# Mutating a minibinder against shikimate kinase

The target was shikimate kinase from Paenibacillaceae: MKARTDKIVLVGFMGTGKSTVARLLAERLGFGRVDLDEEVEREAGCTIAELFDTKGEAHFRDLESAVLARLMAADRPLVLATGGGAVLREANREAMLRSGFVAALTASPERIIERVSGDGSRPLLRGDVGERVRRLLAERKHVYDFAHIKIDTTDLKPDEVADRILAAVKEATA

The starting design was a 72-residue minibinder: DFDLREVSRQALAYLESQGYTGFKLEGVEVFPEDEETLIMFFYKNASGRRAVVFAVRNPDGSWDFLPRVSRR

Structure prediction before any mutation:
Amino acid sequence: MKARTDKIVLVGFMGTGKSTVARLLAERLGFGRVDLDEEVEREAGCTIAELFDTKGEAHFRDLESAVLARLMAADRPLVLATGGGAVLREANREAMLRSGFVAALTASPERIIERVSGDGSRPLLRGDVGERVRRLLAERKHVYDFAHIKIDTTDLKPDEVADRILAAVKEATA
Amino acid sequence: DFDLREVSRQALAYLESQGYTGFKLEGVEVFPEDEETLIMFFYKNASGRRAVVFAVRNPDGSWDFLPRVSRR
Repeated sequence: MKARTDKIVLVGFMGTGKSTVARLLAERLGFGRVDLDEEVEREAGCTIAELFDTKGEAHFRDLESAVLARLMAADRPLVLATGGGAVLREANREAMLRSGFVAALTASPERIIERVSGDGSRPLLRGDVGERVRRLLAERKHVYDFAHIKIDTTDLKPDEVADRILAAVKEATA
Repeated sequence: DFDLREVSRQALAYLESQGYTGFKLEGVEVFPEDEETLIMFFYKNASGRRAVVFAVRNPDGSWDFLPRVSRR
């Protein structure tokens, strides 16, 4: 499979290290770095939370798709970090694949909960709700199956994740 | 089918009921499924403390919430 290499797109849940890995990749490649959520906020003139409150989710998703399409079409090298829900629209996945190399960052449910909560010393609460959250986080990984590579970051440092992505990008251009 | 703004209000109310006040919504990730939608609501307060509320949809349309608040 051949993919373009002047755009690298990071997808995955919050808590998988996308922002840090994007920075490392951009530094190593000499590419620009863009965060999709930040670009949406800049274009909207408000935070995503404010956008939800005033215009609703559908409007946010429409703006997200429009900004993504423009970034993927831009005539410059980019590493793009995306929000976890950007992959849910088929048009977004198509735009990413048409113009870029897509790397999905995953992690165990326990590691995601630890990273997003900032509390690695507290295990997930036992009981029905905690078990459902763990199961749903594990089951939802399939939304990232479209990516050129999936990397489980559970036990990897950001530099190691960046190394694996760079190797995969080089293989795709060979 | 659900109203994300209403679920957001419920999640914040739940966080406050657990004694965590002053948090503002900073982000939302929605993982839709016909039977079991998972939503993560991300918050920060004025001192920079972070919180997440996991919201899981029940078959009757109600939501269960699981908060996690950082130690800093």

The binder's strands lay against a largely hydrophobic surface formed by the target's F13, M14, I113, V116, V133, L136 and L137. Acidic binder residues met the target's R132, R135 and R140 along one edge, while the binder's first helix rested on the target's F52. All structures and binding effects described here were computed, and none was measured.

## G to N at position 27

The binder's G27, in a loop, had no steady contact with the target. Asparagine there was a predicted gain for binding, and this mutant became the best design so far. N27 hydrogen-bonded to the target's D37 and packed against M14 and I48, while the binder's E29 and F31 picked up the target's G84. A small polar side chain probably anchored an otherwise unengaged stretch of loop.

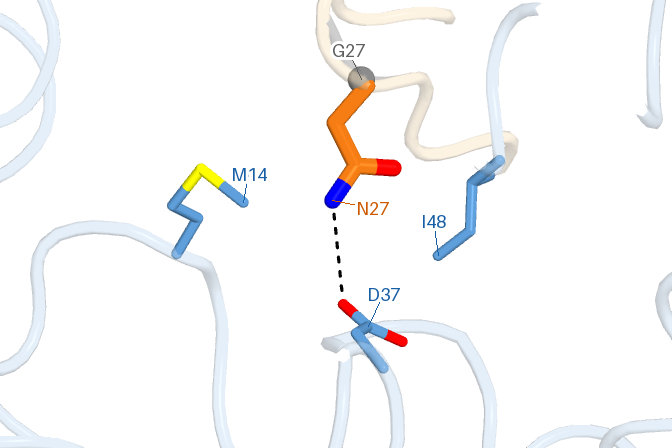
G to N at position 27, old residue in gray and new in orange, with the target's M14, D37 and I48 in blue. The close-ups each come from a single predicted structure, whose polar contacts are dashed; the text counts only contacts that most of the models share.

## L to H at position 25, P to I at 32, R to E at 68

In the binder's loops, L25 lay on the target's A49 and P32 grazed L88. Strand residue R68 touched the target's I113 and hydrogen-bonded to the backbone of D119 and R122. Once these mutations were in, predicted affinity was lower. H25 let go of A49, I32 still only grazed L88, and E68 moved its hydrogen bonds to the target's L124 and L125 backbone. No single mutation could be blamed.

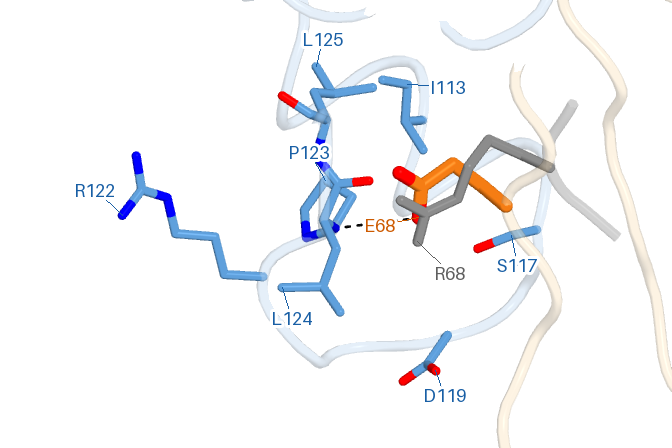
R to E at position 68, with the target's I113, D119 and R122 to L125.

## V to I at position 28

The binder's loop residue V28 rested on the target's F52. The isoleucine mutant was expected to bind about as well as the best design so far, and was not kept. I28 met the same ring, and its extra carbon apparently added little.

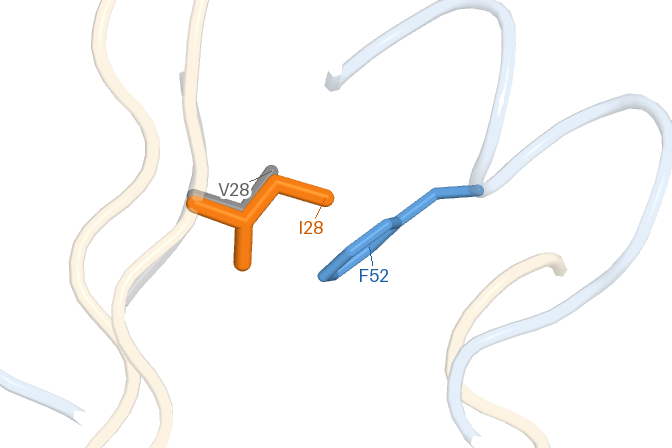
V to I at position 28, with the target's F52.

## E to K at position 33, F to S at 42, F to L at 54

The binder's loop residue E33 formed a salt bridge with the target's R140 and a hydrogen bond with H142. On the strands, F42 covered the target's M14 and V116, and F54 covered I113 and V133. Predicted binding went down sharply. K33 lost both polar interactions and S42 hardly reached M14, although L54 kept its partners. Charge reversal and reduced hydrophobic packing may both have contributed.

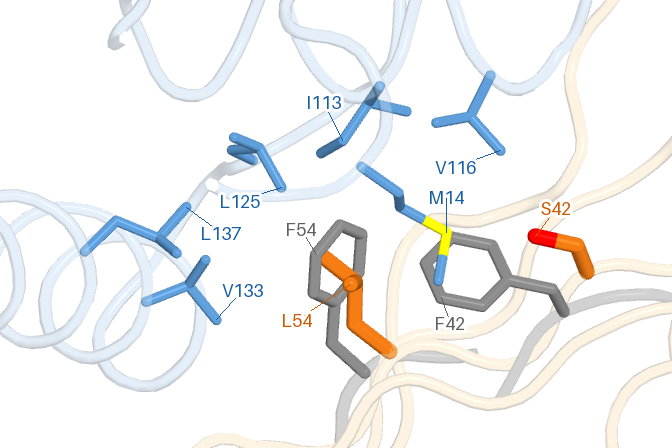
F to L at position 54 and F to S at 42, with the target's M14, I113, V116 and V133.

## F to Y at position 31, F to P at 42, R to E at 57

All three binder residues lay on strands. F31 packed against the target's F13, G84, L88 and R140, F42 touched M14 and V116, and the backbone of position 57 bonded to R132. The combination was a computed gain and, with N27 retained, became the best design so far.

Y31 added hydrogen bonds to the target's Y144 and G84 backbone. P42 held only M14, the binder's M40 now reached M14 too, and position 57 kept its backbone bond. Tyrosine's hydroxyl was an attractive explanation, since it satisfied polar groups while the ring stayed packed, but that mutation was never tested alone.

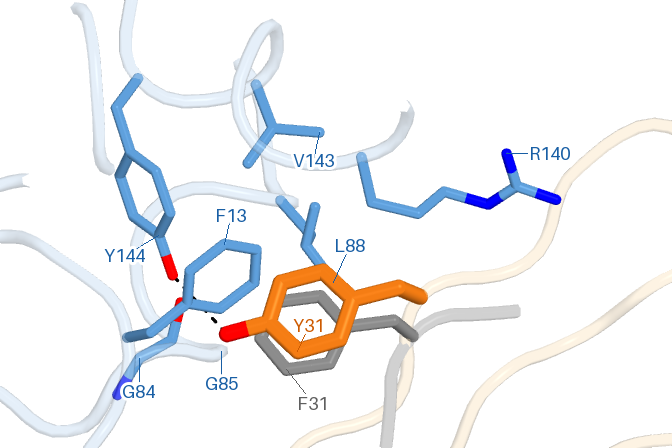
F to Y at position 31, with the target's F13, G84, L88, R140 and Y144.

## R to P at position 71

Near the binder's C terminus, R71 formed a salt bridge with the target's D119. With proline in its place, modelled affinity was essentially unchanged, so arginine stayed. P71 simply leaned on D119, suggesting that the charge pair was dispensable.

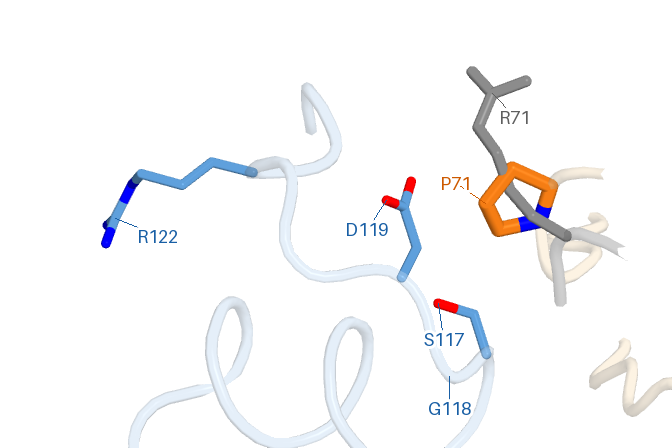
R to P at position 71, with the target's S117 to D119 and R122.

## E to N at position 35

The binder's loop residue E35 had no lasting partner on the target. The asparagine mutant was predicted to bind about as tightly, and was set aside. N35 found no partner either, which probably explained the indifference.

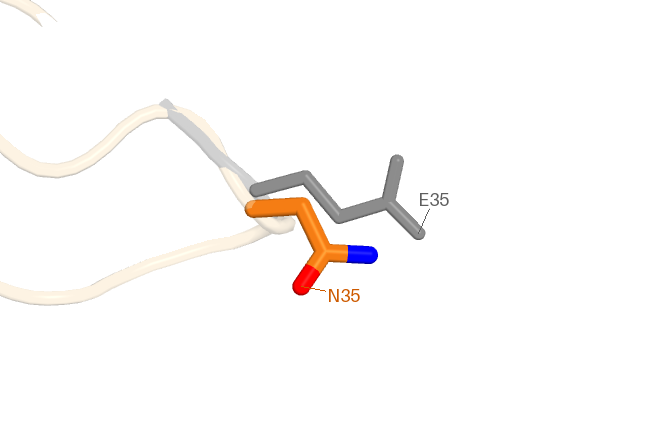
E to N at position 35, with no target residue near enough to draw.

## R to V at position 71

Valine replaced the binder arginine that paired with the target's D119. Computed binding stayed put, and the mutation was not kept. V71 lay against the target's G120, S121 and R122, with a backbone hydrogen bond to G120. These contacts may have offset the missing salt bridge.

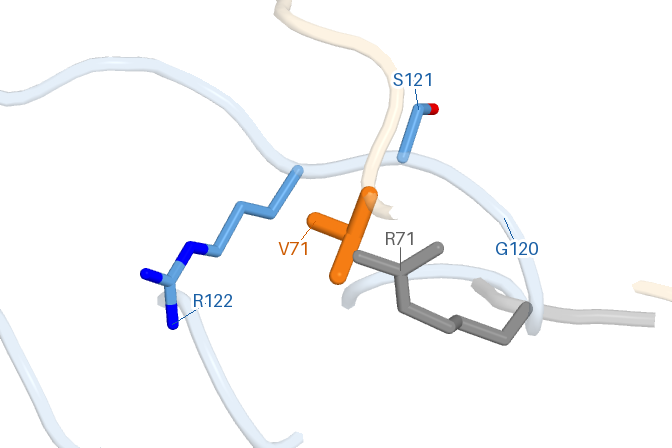
R to V at position 71, the old binder overlaid on the new pose, with the target's G120 to R122.

## V to I at position 28, S to A at 70, R to P at 71

The binder's V28 touched the target's F52, S70 brushed S117, and R71 paired with D119. Together the mutations were predicted to be binding-neutral, and none was carried forward. I28 and P71 packed as they had separately, while A70 made a backbone hydrogen bond to the target's S117 and touched G118, without evident benefit.

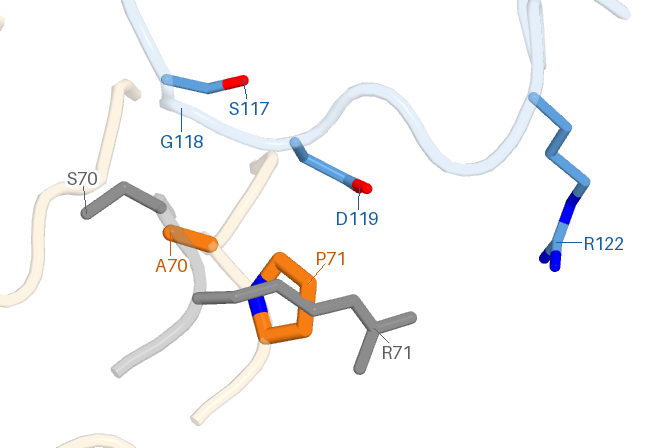
S to A at position 70 and R to P at 71, with the target's S117 to D119 and R122.

## E to R at position 33

The binder's E33 engaged the target's R140 and H142. Once arginine replaced it, expected affinity was lower. R33 still touched R140, but the salt bridge and hydrogen bonds were gone, and like charges now sat close together. This supported the idea that lysine here had also been costly.

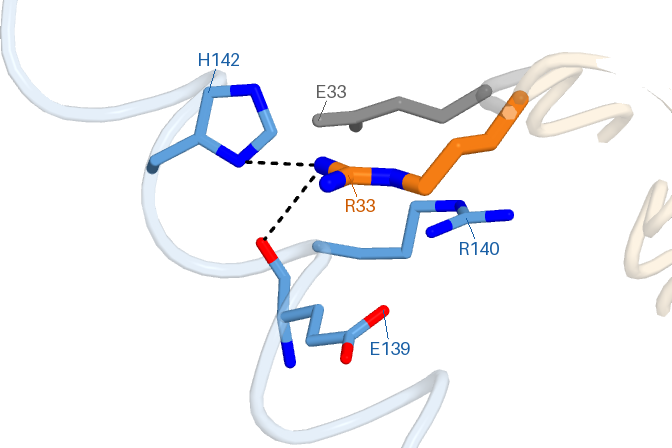
E to R at position 33, with the target's E139, R140 and H142.

## R to N at position 5

From the binder's first helix, R5 lay across the target's F52 and D53 and hydrogen-bonded to the D53 backbone. The asparagine mutant was predicted to bind less tightly than the best design so far. N5 bonded to the F52 backbone but packed against neither residue, probably because it was too short.

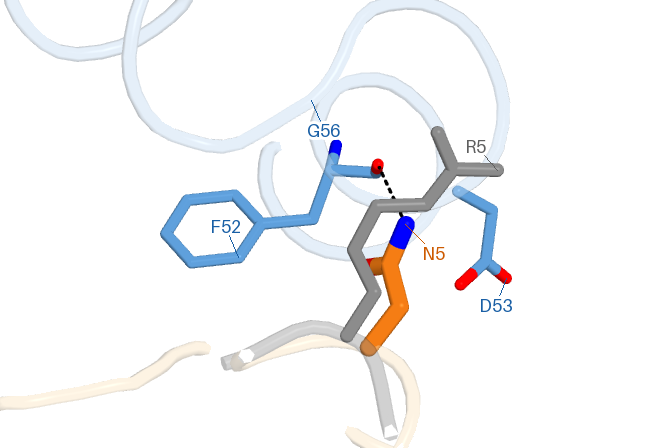
R to N at position 5, with the target's F52, D53 and G56.

## N to M at position 27, E to Y at 29, V to Y at 69

The binder's N27 bonded to the target's D37 and touched I48, strand residue E29 bonded to the backbone of M14 and G84, and V69 skimmed S117. Modelled binding dropped steeply. M27 packed against the target's D37, I48 and F60, Y29 against M14, G83 and G84, and Y69 against P123. However, the hydrogen bonds from binder positions 27, 29 and 31 all disappeared. Added bulk seemingly could not replace that polar network.

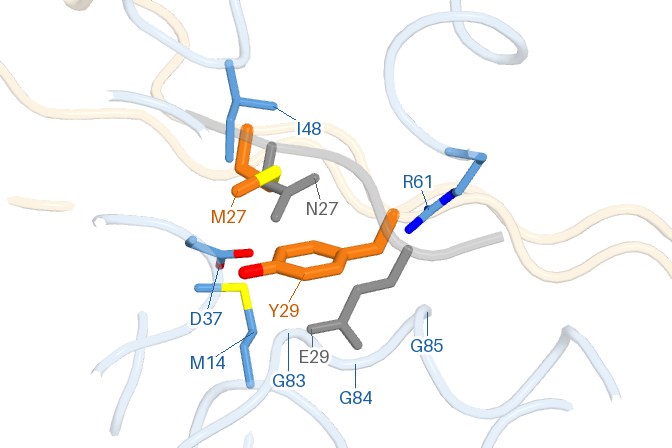
E to Y at position 29 and N to M at 27, with the target's M14, D37, I48, G83 and G84.

## F to M at position 54

The binder's F54 sat on the target's I113 and V133. Methionine was a predicted loss for binding. M54 touched the same residues, so the contacts alone did not explain it. A rigid ring may fill this hydrophobic patch better than a flexible chain.

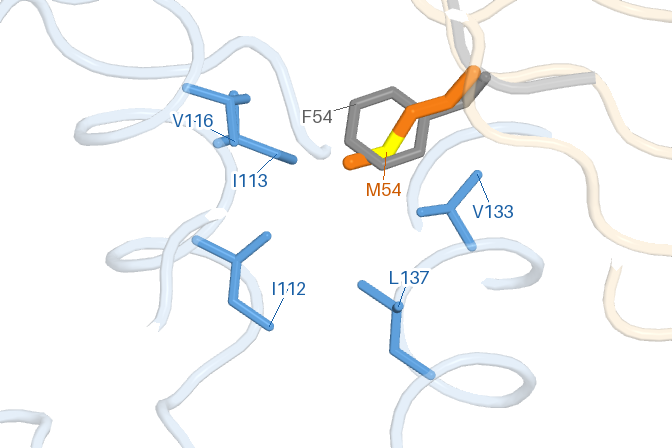
F to M at position 54, with the target's I112, I113, V116, V133 and L137.

## E to N at position 29

The binder's E29 packed against the target's M14 and G84 and bonded to their backbone. With asparagine there, computed affinity was lower. N29 gave up those contacts for a hydrogen bond to the target's G85 backbone. Glutamate's reach and charge probably suited this site, since a carboxylate is a good acceptor for backbone NH groups.

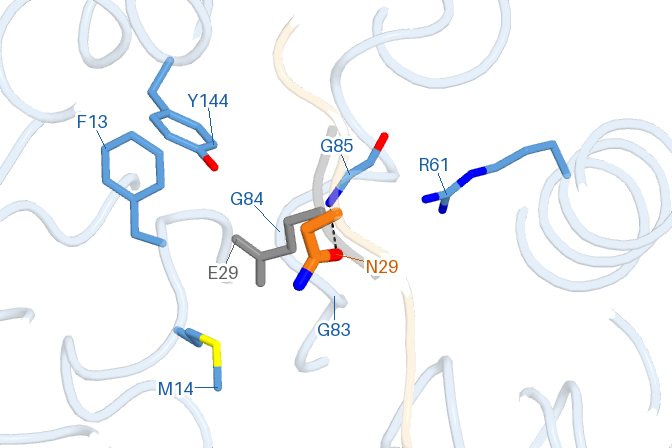
E to N at position 29, with the target's M14 and G83 to G85.

## R to H at position 5

This mutation again replaced the binder arginine lying on the target's F52 and D53. The histidine mutant was expected to bind about as well as the best design so far, and was not adopted. H5 bonded to the F52 backbone, as asparagine had, but also packed against F52. That packing therefore seemed more important than contact with D53.

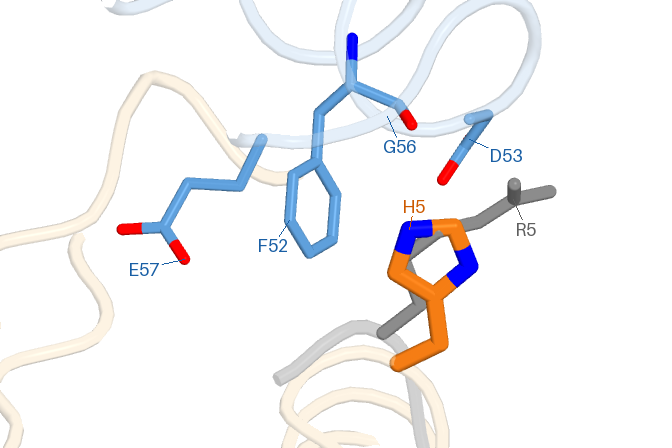
R to H at position 5, with the target's F52, D53, G56 and E57.

## E to F at position 29, R to S at 68, V to D at 69

The binder's E29 bonded to the target's M14 and G84. By now R68 only brushed the target's I113, S117, L124 and L125, and V69 skimmed S117. Predicted binding went far down. F29 packed without hydrogen bonding, the binder's Y31 lost its bonds to G84 and Y144, and S68 and D69 had no steady partners. The resemblance to the Y29 mutant implicated an aromatic ring at position 29, though neither mutant isolated it.

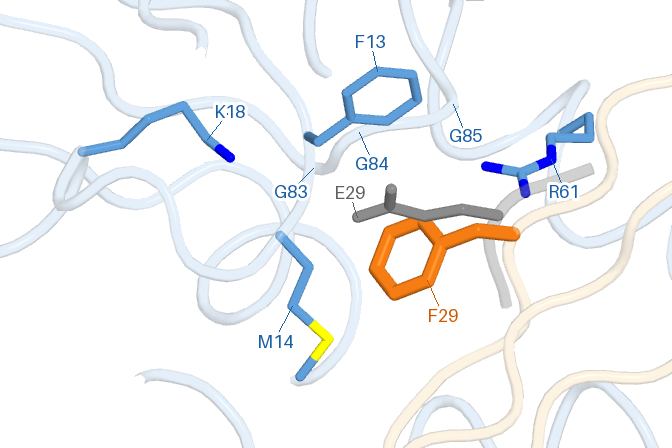
E to F at position 29, with the target's F13, M14, K18 and G83 to G85.

## R to T at position 71

Threonine replaced the binder's R71, the salt-bridge partner of the target's D119. This was a modelled loss for binding. T71 only just reached the target's S121. Proline and valine had both stayed packed against that loop, so losing the salt bridge may have mattered only when nothing replaced it.

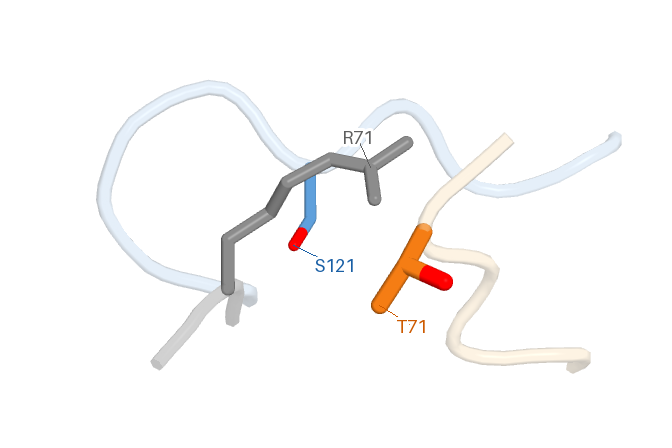
R to T at position 71, the old binder overlaid on the new pose, with the target's S121.

## M to W at position 40, N to E at 58, V to H at 69

On the binder's strands, M40 packed against the target's F13, M14 and L137, N58 hydrogen-bonded to R132, and V69 skimmed S117. Once all three were mutated, predicted affinity was much lower. W40 additionally reached the target's I112, E58 formed a salt bridge with R132, and H69 had no steady contact. Meanwhile, the binder's E29 lost its bond to M14 and E33 its salt bridge with R140. Tryptophan may have pushed these anchors out of place, but its effect was not isolated.

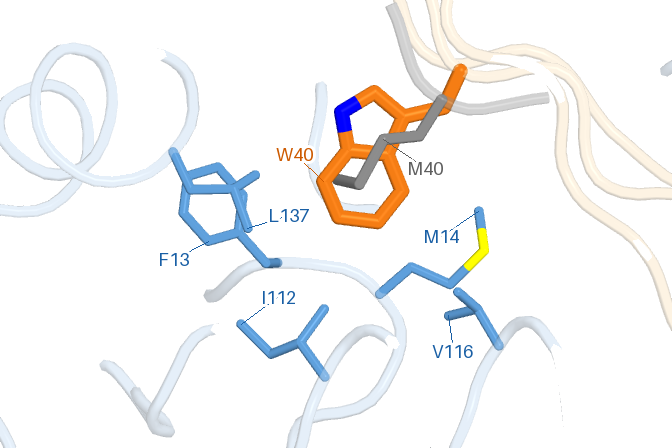
M to W at position 40, with the target's F13, M14, I112, V116 and L137.

## The final design

The best design overall carried G to N at position 27, F to Y at 31, F to P at 42 and R to E at 57: DFDLREVSRQALAYLESQGYTGFKLENVEVYPEDEETLIMFPYKNASGRRAVVFAVENPDGSWDFLPRVSRR

It was predicted to bind more tightly than the starting design, with a confidently modelled interface.

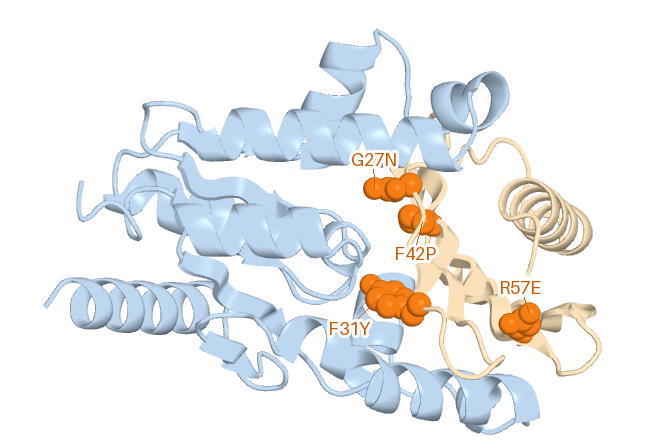
The final complex, target in pale blue and binder in pale orange, with mutated side chains as orange spheres.

## What this target wants from a binder

The predictions favored well-placed polar anchors around a hydrophobic center. Binder position 27 suited asparagine, bonded to the target's D37. Position 29 suited glutamate, reaching the M14 and G84 backbone, and position 33 an acid facing R140 and H142. Tyrosine at 31 linked the target's G84 and Y144, although it arrived with other mutations.

In the center, the models preferred phenylalanine to methionine at binder position 54, over the target's I113 and V133, with the binder's L38 and M40 covering neighboring hydrophobic surface. Position 5 did best with a side chain able to pack against the target's F52, either arginine or histidine. Positions 28, 35 and 70 tolerated the mild changes tried, and 71 accepted residues that stayed in contact with the target's loop.

The predictions argued against a positive charge at binder position 33, a shorter or aromatic residue at 29, and extra bulk that gained packing at the expense of the polar anchors.